A phenylalanine at the very end of the target's chain is the only aromatic residue in a site built mostly from helices, where leucines and methionines sit among glutamines and charged side chains. The target is the bacterial nucleoid-associated protein GXZ34_04085, and the design is a 75-residue minibinder.

Target: MVKIYLGTPYKLRRNNMDINNLVKQAQKMQQELEKKQKELAATEFFFESNGGAIKINMLGNKRITSIKIDEELIDPSDKEILQDLLMVAINDAINSIDEEASKILEYAGGKMNIPGLF

Starting binder: SREMTEEERERERREALEEAKEKLEEMIETVEERIKKMEKKKNGGFGTDFQLVFLKALLAILKKLLEQVKELEAE

All structures and binding changes here are computed, and none has been checked by measurement. Every swap is made in the binder, whose two helices are joined by a loop, and each variant is built from and compared with the current lead, initially the starting design.

What do Arg34Asp and Ile61Glu do? The model rates this variant less likely to bind. Arg34, in the first helix, forms a salt bridge with the target's Glu34, which a negative aspartate cannot keep. Glu61, in the second helix, still meets target Met29 and adds Ile114, but puts a charge among greasy side chains. Either swap could be responsible.

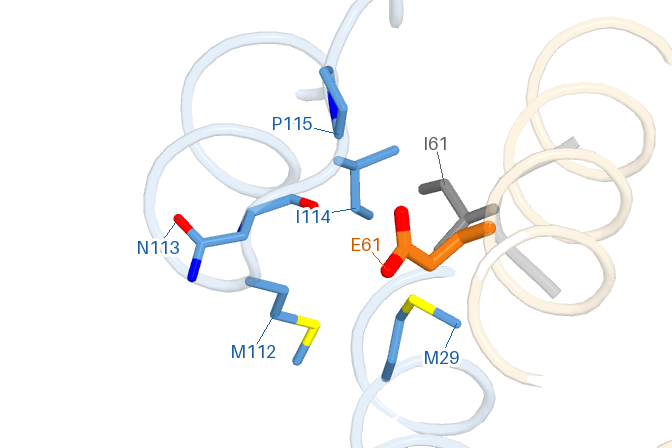
Ile61Glu near target Met29 and Ile114, with the old side chain gray, the new one orange and target residues blue. Dashes in these pictures mark polar contacts in a single prediction; the text counts only contacts that most of the models share.

How about Leu17Asn with Phe54Tyr? Binding becomes far less likely by the model, which cannot settle on a placement for the binder. In the lead, Leu17 rests on target Ile19, and Phe54 nestles among target Gln37, Ala101, Ile104 and Leu105. Both swaps bring polar groups to largely hydrophobic contacts, a plausible cost.

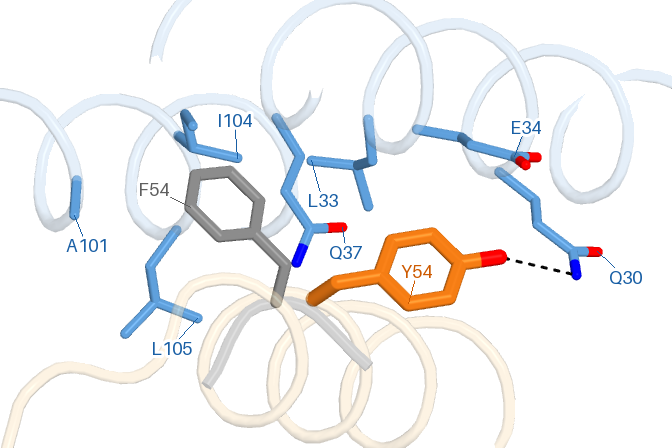
Phe54Tyr with target Gln37, Ala101, Ile104 and Leu105.

What comes of combining Leu17Ile, Leu24Glu, Ala57Asp and Gln68Asn? Predicted binding falls steeply, and no reliable complex emerges. Ala57 lies against the target's Leu105 and Leu24 grazes its Ala26, so two acids may land on nonpolar surface. Ile17 also reshapes the side chain facing target Ile19, while Gln68 has no stable contact to lose.

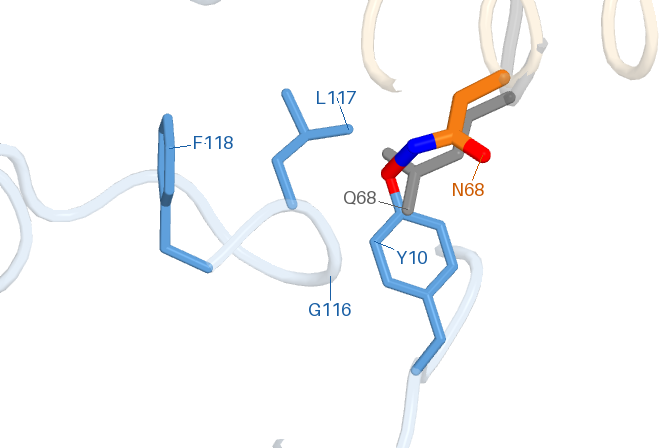
Gln68Asn near target Gly116, Leu117 and Phe118.

And Arg34Ala with Ala57Met? This pair is also much less likely to bind, by the model, and its position on the target is uncertain. Alanine cannot form the salt bridge to target Glu34, and methionine may be too long for the space beside target Leu105.

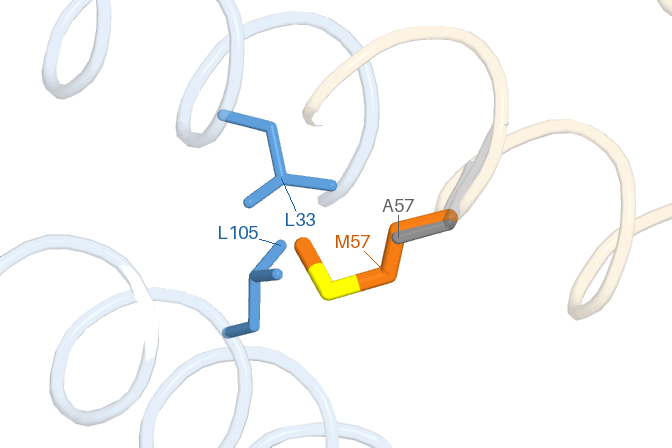
Ala57Met laid onto the lead's pose, with target Leu33 and Leu105.

What happens with Ile61Leu and Leu65Ser? The computed chance of binding drops sharply, leaving no trustworthy arrangement. Leucine keeps the hydrophobic character that Ile61 offers target Met29, though with different branching. Leu65 touches target Leu22, Ala26 and Met112, and a polar serine may be a poor match for that patch.

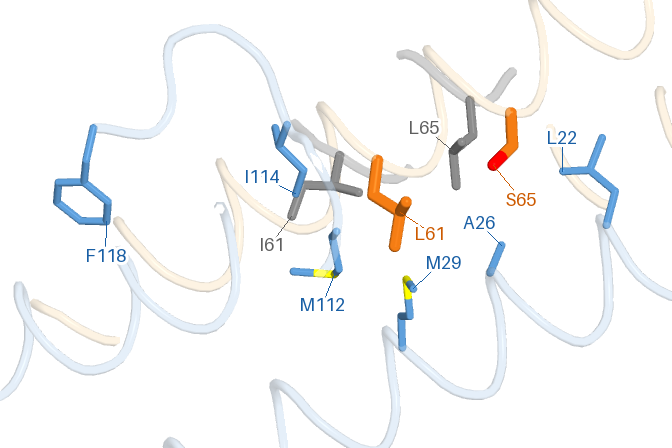
Ile61Leu and Leu65Ser with target Leu22, Ala26, Met29 and Met112.

How does Phe54Tyr fare alongside Leu24Ile? The variant is less likely to bind according to the model, which again cannot place it with confidence. Leu24 only brushes target Ala26. With a second setback involving tyrosine, suspicion falls on its hydroxyl near target Ala101, Ile104 and Leu105, though neither variant tests it alone.

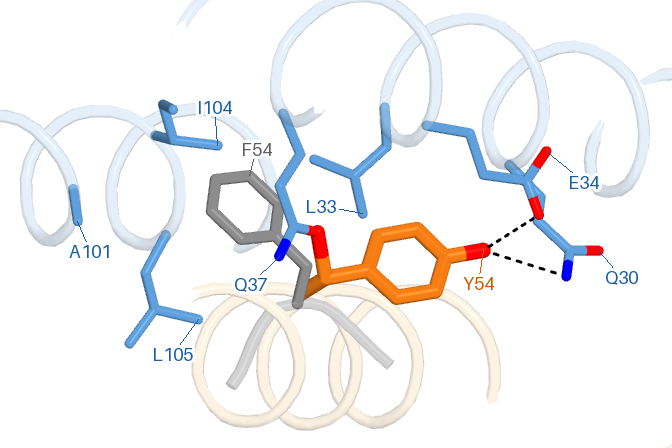
Phe54Tyr with target Leu33, Gln37, Ala101 and Leu105.

What about Glu12Leu, Met27Ile, Lys64Gly and Leu65His together? The model finds binding far less likely and offers no dependable structure. Leucine cannot keep Glu12's hydrogen bond to target Asn16, and isoleucine lacks Met27's reach along target Ala26, Gln27 and Gln30. Histidine brings polarity toward target Leu22 and Met112, while glycine may loosen the second helix.

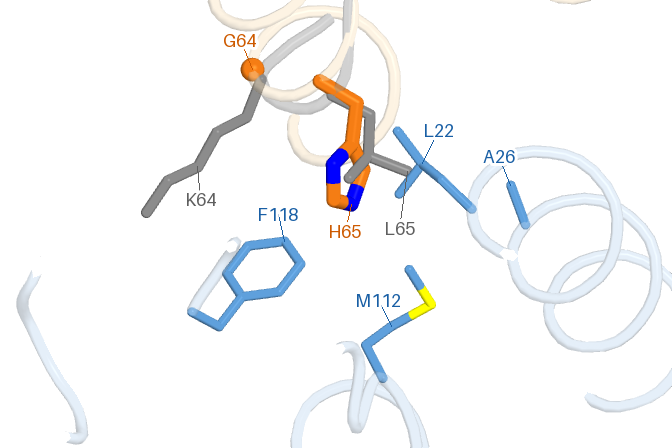
Leu65His and Lys64Gly laid onto the lead's pose, with target Leu22, Ala26 and Met112.

Where do Phe50Ile and Phe54Pro take the design? They make it much less likely to bind in the model, with no clear docking position. Phe50 covers target Gln37, Leu40, Ala41, Gly60 and Asn61, so both rings at this end of the second helix disappear at once. Proline is the stronger suspect, since it also breaks helical hydrogen bonding.

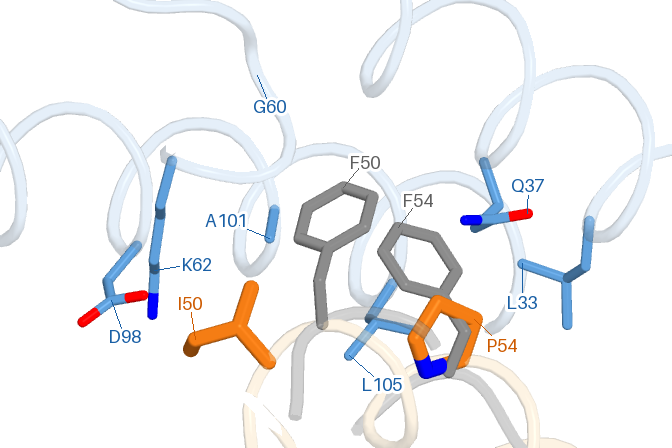
Phe50Ile and Phe54Pro laid onto the lead's pose, with target Gln37, Gly60, Ala101 and Leu105.

What is the effect of Glu12Gln, Phe46Arg, Leu55Phe and Leu72Asn? Modelled binding suffers badly, and the complex is left unresolved. Phe46, in the loop, leans on target Lys62, which could repel an arginine. Glutamine could in principle keep the hydrogen bond to target Asn16. Leu55 and Leu72 have no lasting target contacts, so their swaps might act through the binder's own fold.

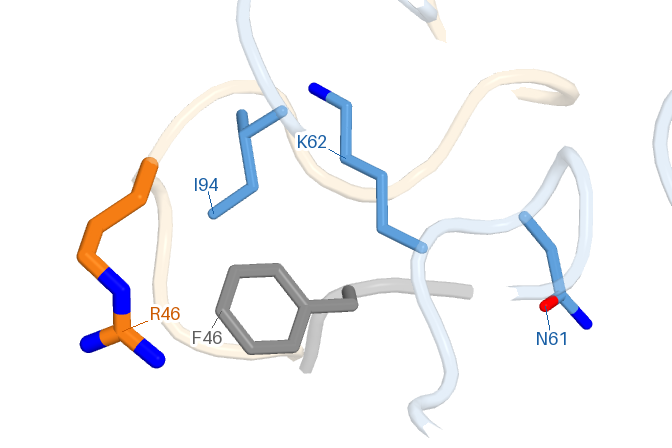
Phe46Arg laid onto the lead's pose, with target Asn61, Lys62 and Ile94.

How do Lys23Ala and Lys64Leu perform? By the model, the variant is far less likely to bind, and its placement is unreliable. Lys23 lies across target Val23, a contact alanine is probably too short to keep. Lys64 has no regular partner on the target here, so the contacts explain only part of so large a drop.

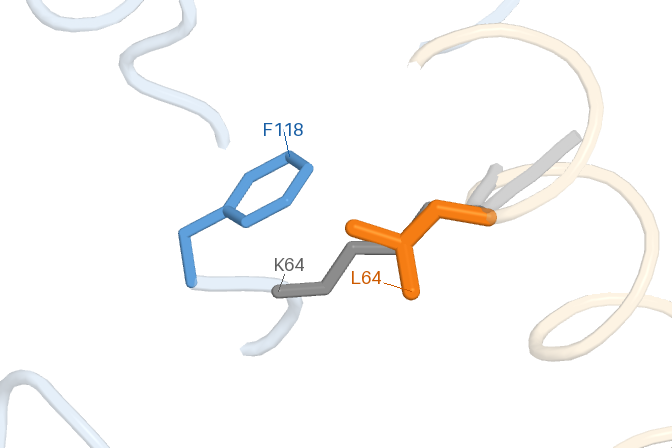
Lys64Leu laid onto the lead's pose, with target Phe118.

What follows from Gly44Lys and Lys63Gln? This variant is more likely to bind, by the model, and becomes the current lead. Neither the loop position nor the second-helix position holds a steady target contact, before or after. Binder Phe46 leaves target Lys62 and now rests on Arg63, but the contacts do not explain the gain.

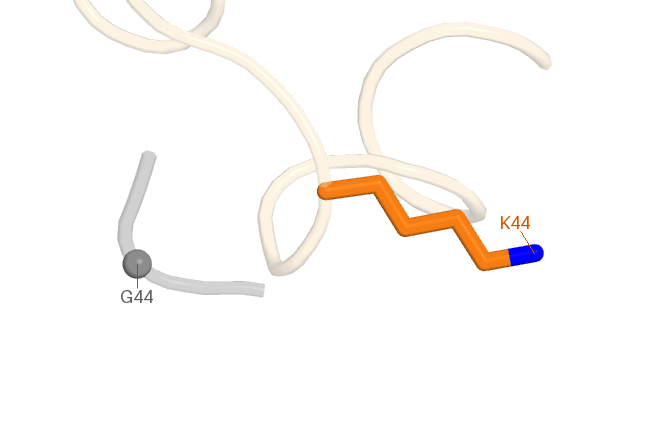
Gly44Lys with the old binder laid onto the new pose and no target residue close enough to draw.

What do Leu24Trp and Phe46Asp bring? The prediction is a much lower chance of binding, without a credible complex. Tryptophan may be too bulky where Leu24 skims target Ala26. Aspartate could in principle pair with target Arg63, but it gives up the nonpolar surface Phe46 presents there.

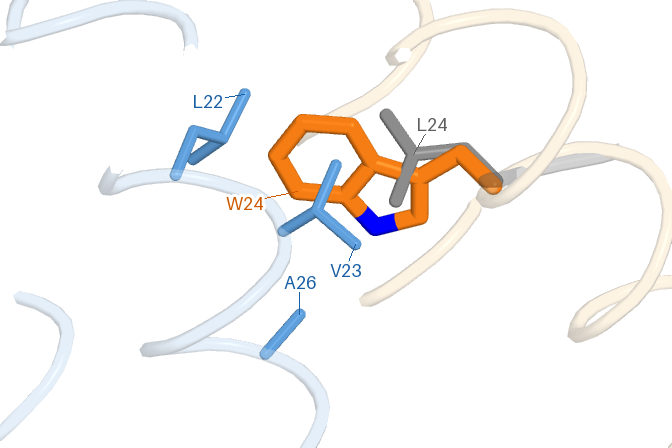
Leu24Trp laid onto the lead's pose, with target Leu22, Val23 and Ala26.

How does the set Phe46Pro, Leu58Tyr, Leu62Tyr and Leu65Ala turn out? The model judges it more likely to bind, and all four swaps carry forward. The binder shifts on the target. Leu58 touched target Met29 and Gln30, whereas Tyr58 spans Gln30, Leu33 and Glu34 and hydrogen-bonds to Gln37. Leu62 hardly reached target Ala26, but Tyr62 sits against it and hydrogen-bonds to Gln30.

Tyrosine seems suited to this mixed surface, offering a ring for the carbon atoms and a hydroxyl for the amides. Pro46 meets target Lys62, and Ala65 keeps only a light touch on target Leu22 and Ala26, so position 65 can be small in this setting. No single swap can claim the gain.

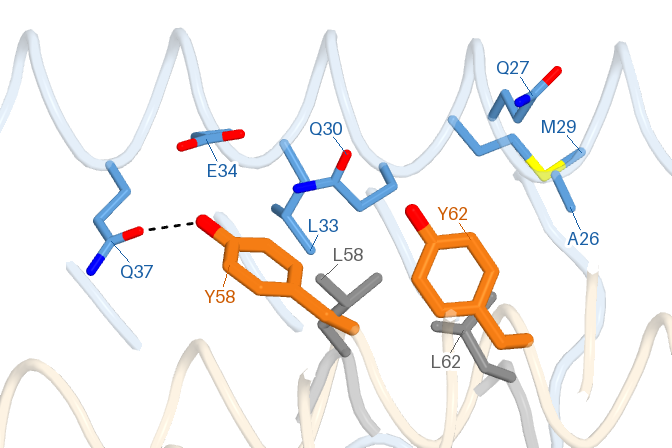
Leu58Tyr and Leu62Tyr with target Ala26, Gln30, Leu33, Glu34 and Gln37.

What about Phe50Ile with Gln68Lys? Binding is more likely again by the model, making this the current lead. Ile50 trades the ring's contacts around target Gln37 and Gly60 for Lys62 and Ala101. Lys68 keeps the glutamine's contact with target Leu22 and adds Leu117, probably through its long carbon chain.

Elsewhere, binder Arg34 regains its salt bridge and Gly47 forms a backbone hydrogen bond with target Asn61, while Tyr58 loses its bond to Gln37. Isoleucine's showing here points further toward proline as the trouble in the earlier pairing.

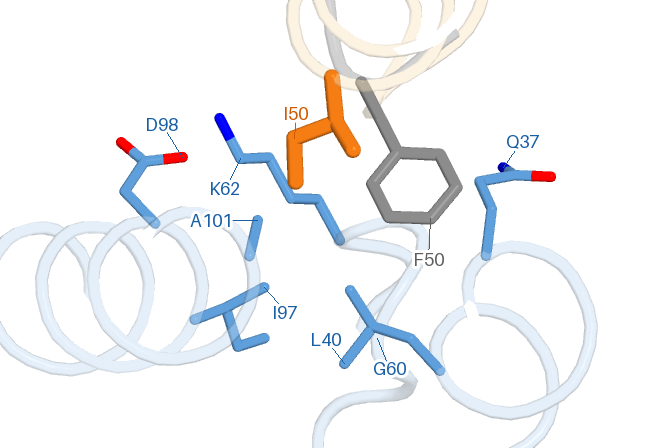
Phe50Ile with target Gln37, Gly60, Lys62 and Ala101.

What happens on adding Ala20Arg and Ile50Arg? The model's outlook for binding worsens greatly, and it finds no convincing placement. Arg50 would bring positive charge next to target Lys62, where isoleucine fits without any. Arg20 may crowd target Ile19 and Val23, which the small alanine just grazes.

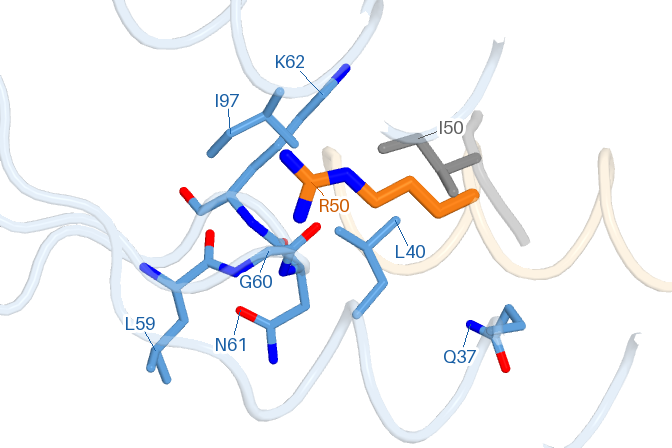
Ile50Arg laid onto the lead's pose, with target Gly60, Asn61 and Lys62.

How do Ala60Gln and Lys64Glu compare? The variant is about as likely to bind as the lead, by the model, and is not kept. Gln60 reaches the target's tail, which alanine did not, hydrogen-bonding to the Gly116 backbone and touching Leu117. Lys64 had come to rest on target Met112 and hydrogen-bond to Asn113, and Glu64 exchanges these for Ile114. Gains and losses may cancel.

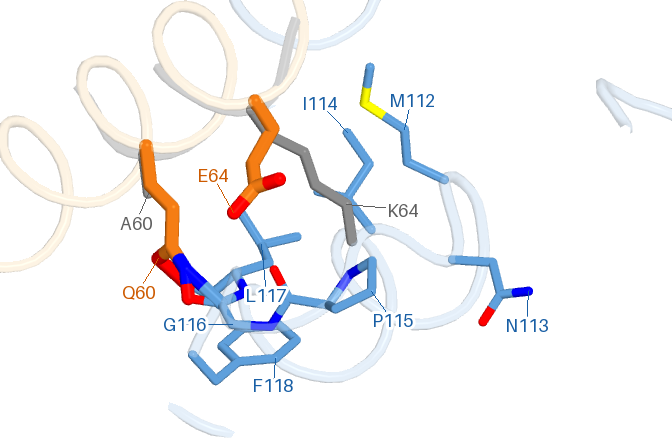
Lys64Glu and Ala60Gln with the target's tail from Met112 to Phe118.

And what of Lys23Asp with Phe54Asp? The pair is far less likely to bind in the model. Asp23 scarcely reaches target Val23. Asp54 hydrogen-bonds to target Gln37 but loses the ring's contacts with Leu33, Ile104 and Leu105, apparently a poor trade. The Arg34 salt bridge and Ile50's contact with target Ala101 also disappear.

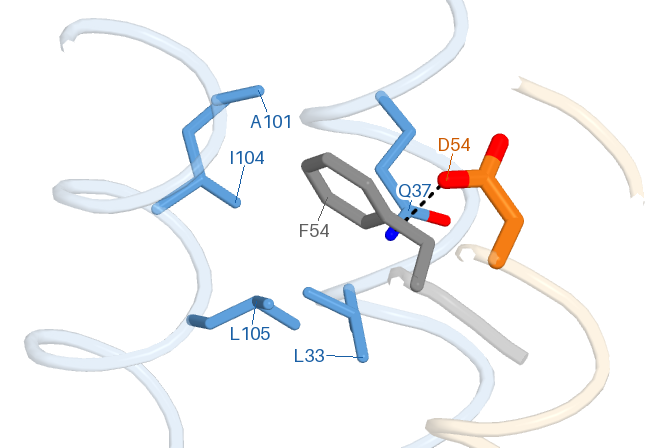
Phe54Asp with target Leu33, Gln37, Ile104 and Leu105.

The best design overall carries Gly44Lys, Phe46Pro, Phe50Ile, Leu58Tyr, Leu62Tyr, Lys63Gln, Leu65Ala and Gln68Lys. The model gives it a confident interface and rates it far more likely to bind than the starting design.

Final binder: SREMTEEERERERREALEEAKEKLEEMIETVEERIKKMEKKKNKGPGTDIQLVFLKAYLAIYQKALEKVKELEAE

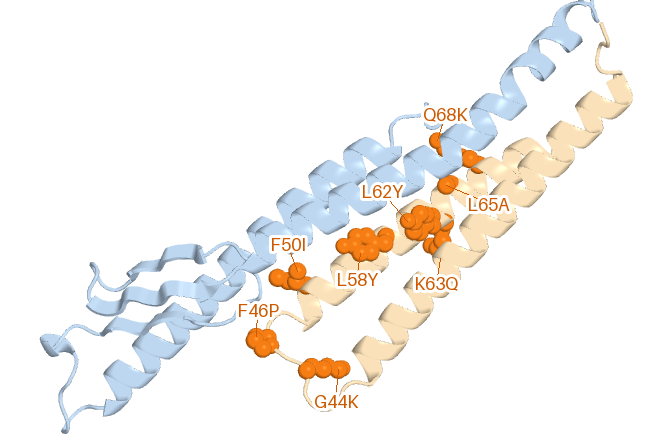
The final complex, with the target pale blue, the binder pale orange and side chains that differ from the start as orange spheres.

The predictions favor a binder whose second helix carries most of the interface, though every swap was tested in combination. They favor phenylalanine at 54 against target Leu33, Ile104 and Leu105, compact nonpolar residues at 50 and 57, isoleucine at 61 against target Met29, and tyrosines at 58 and 62 along the glutamine-rich helix. Alanine at 65 and lysine at 68 suit the area around target Leu22. In the first helix, they favor keeping Leu17 on target Ile19, Lys23 on Val23 and Arg34 opposite Glu34.

By the same predictions, the things to avoid are polar or charged groups at 54 and 65, proline within the second helix, arginine near target Lys62, and bulky replacements at the close approaches of 20, 24 and 57.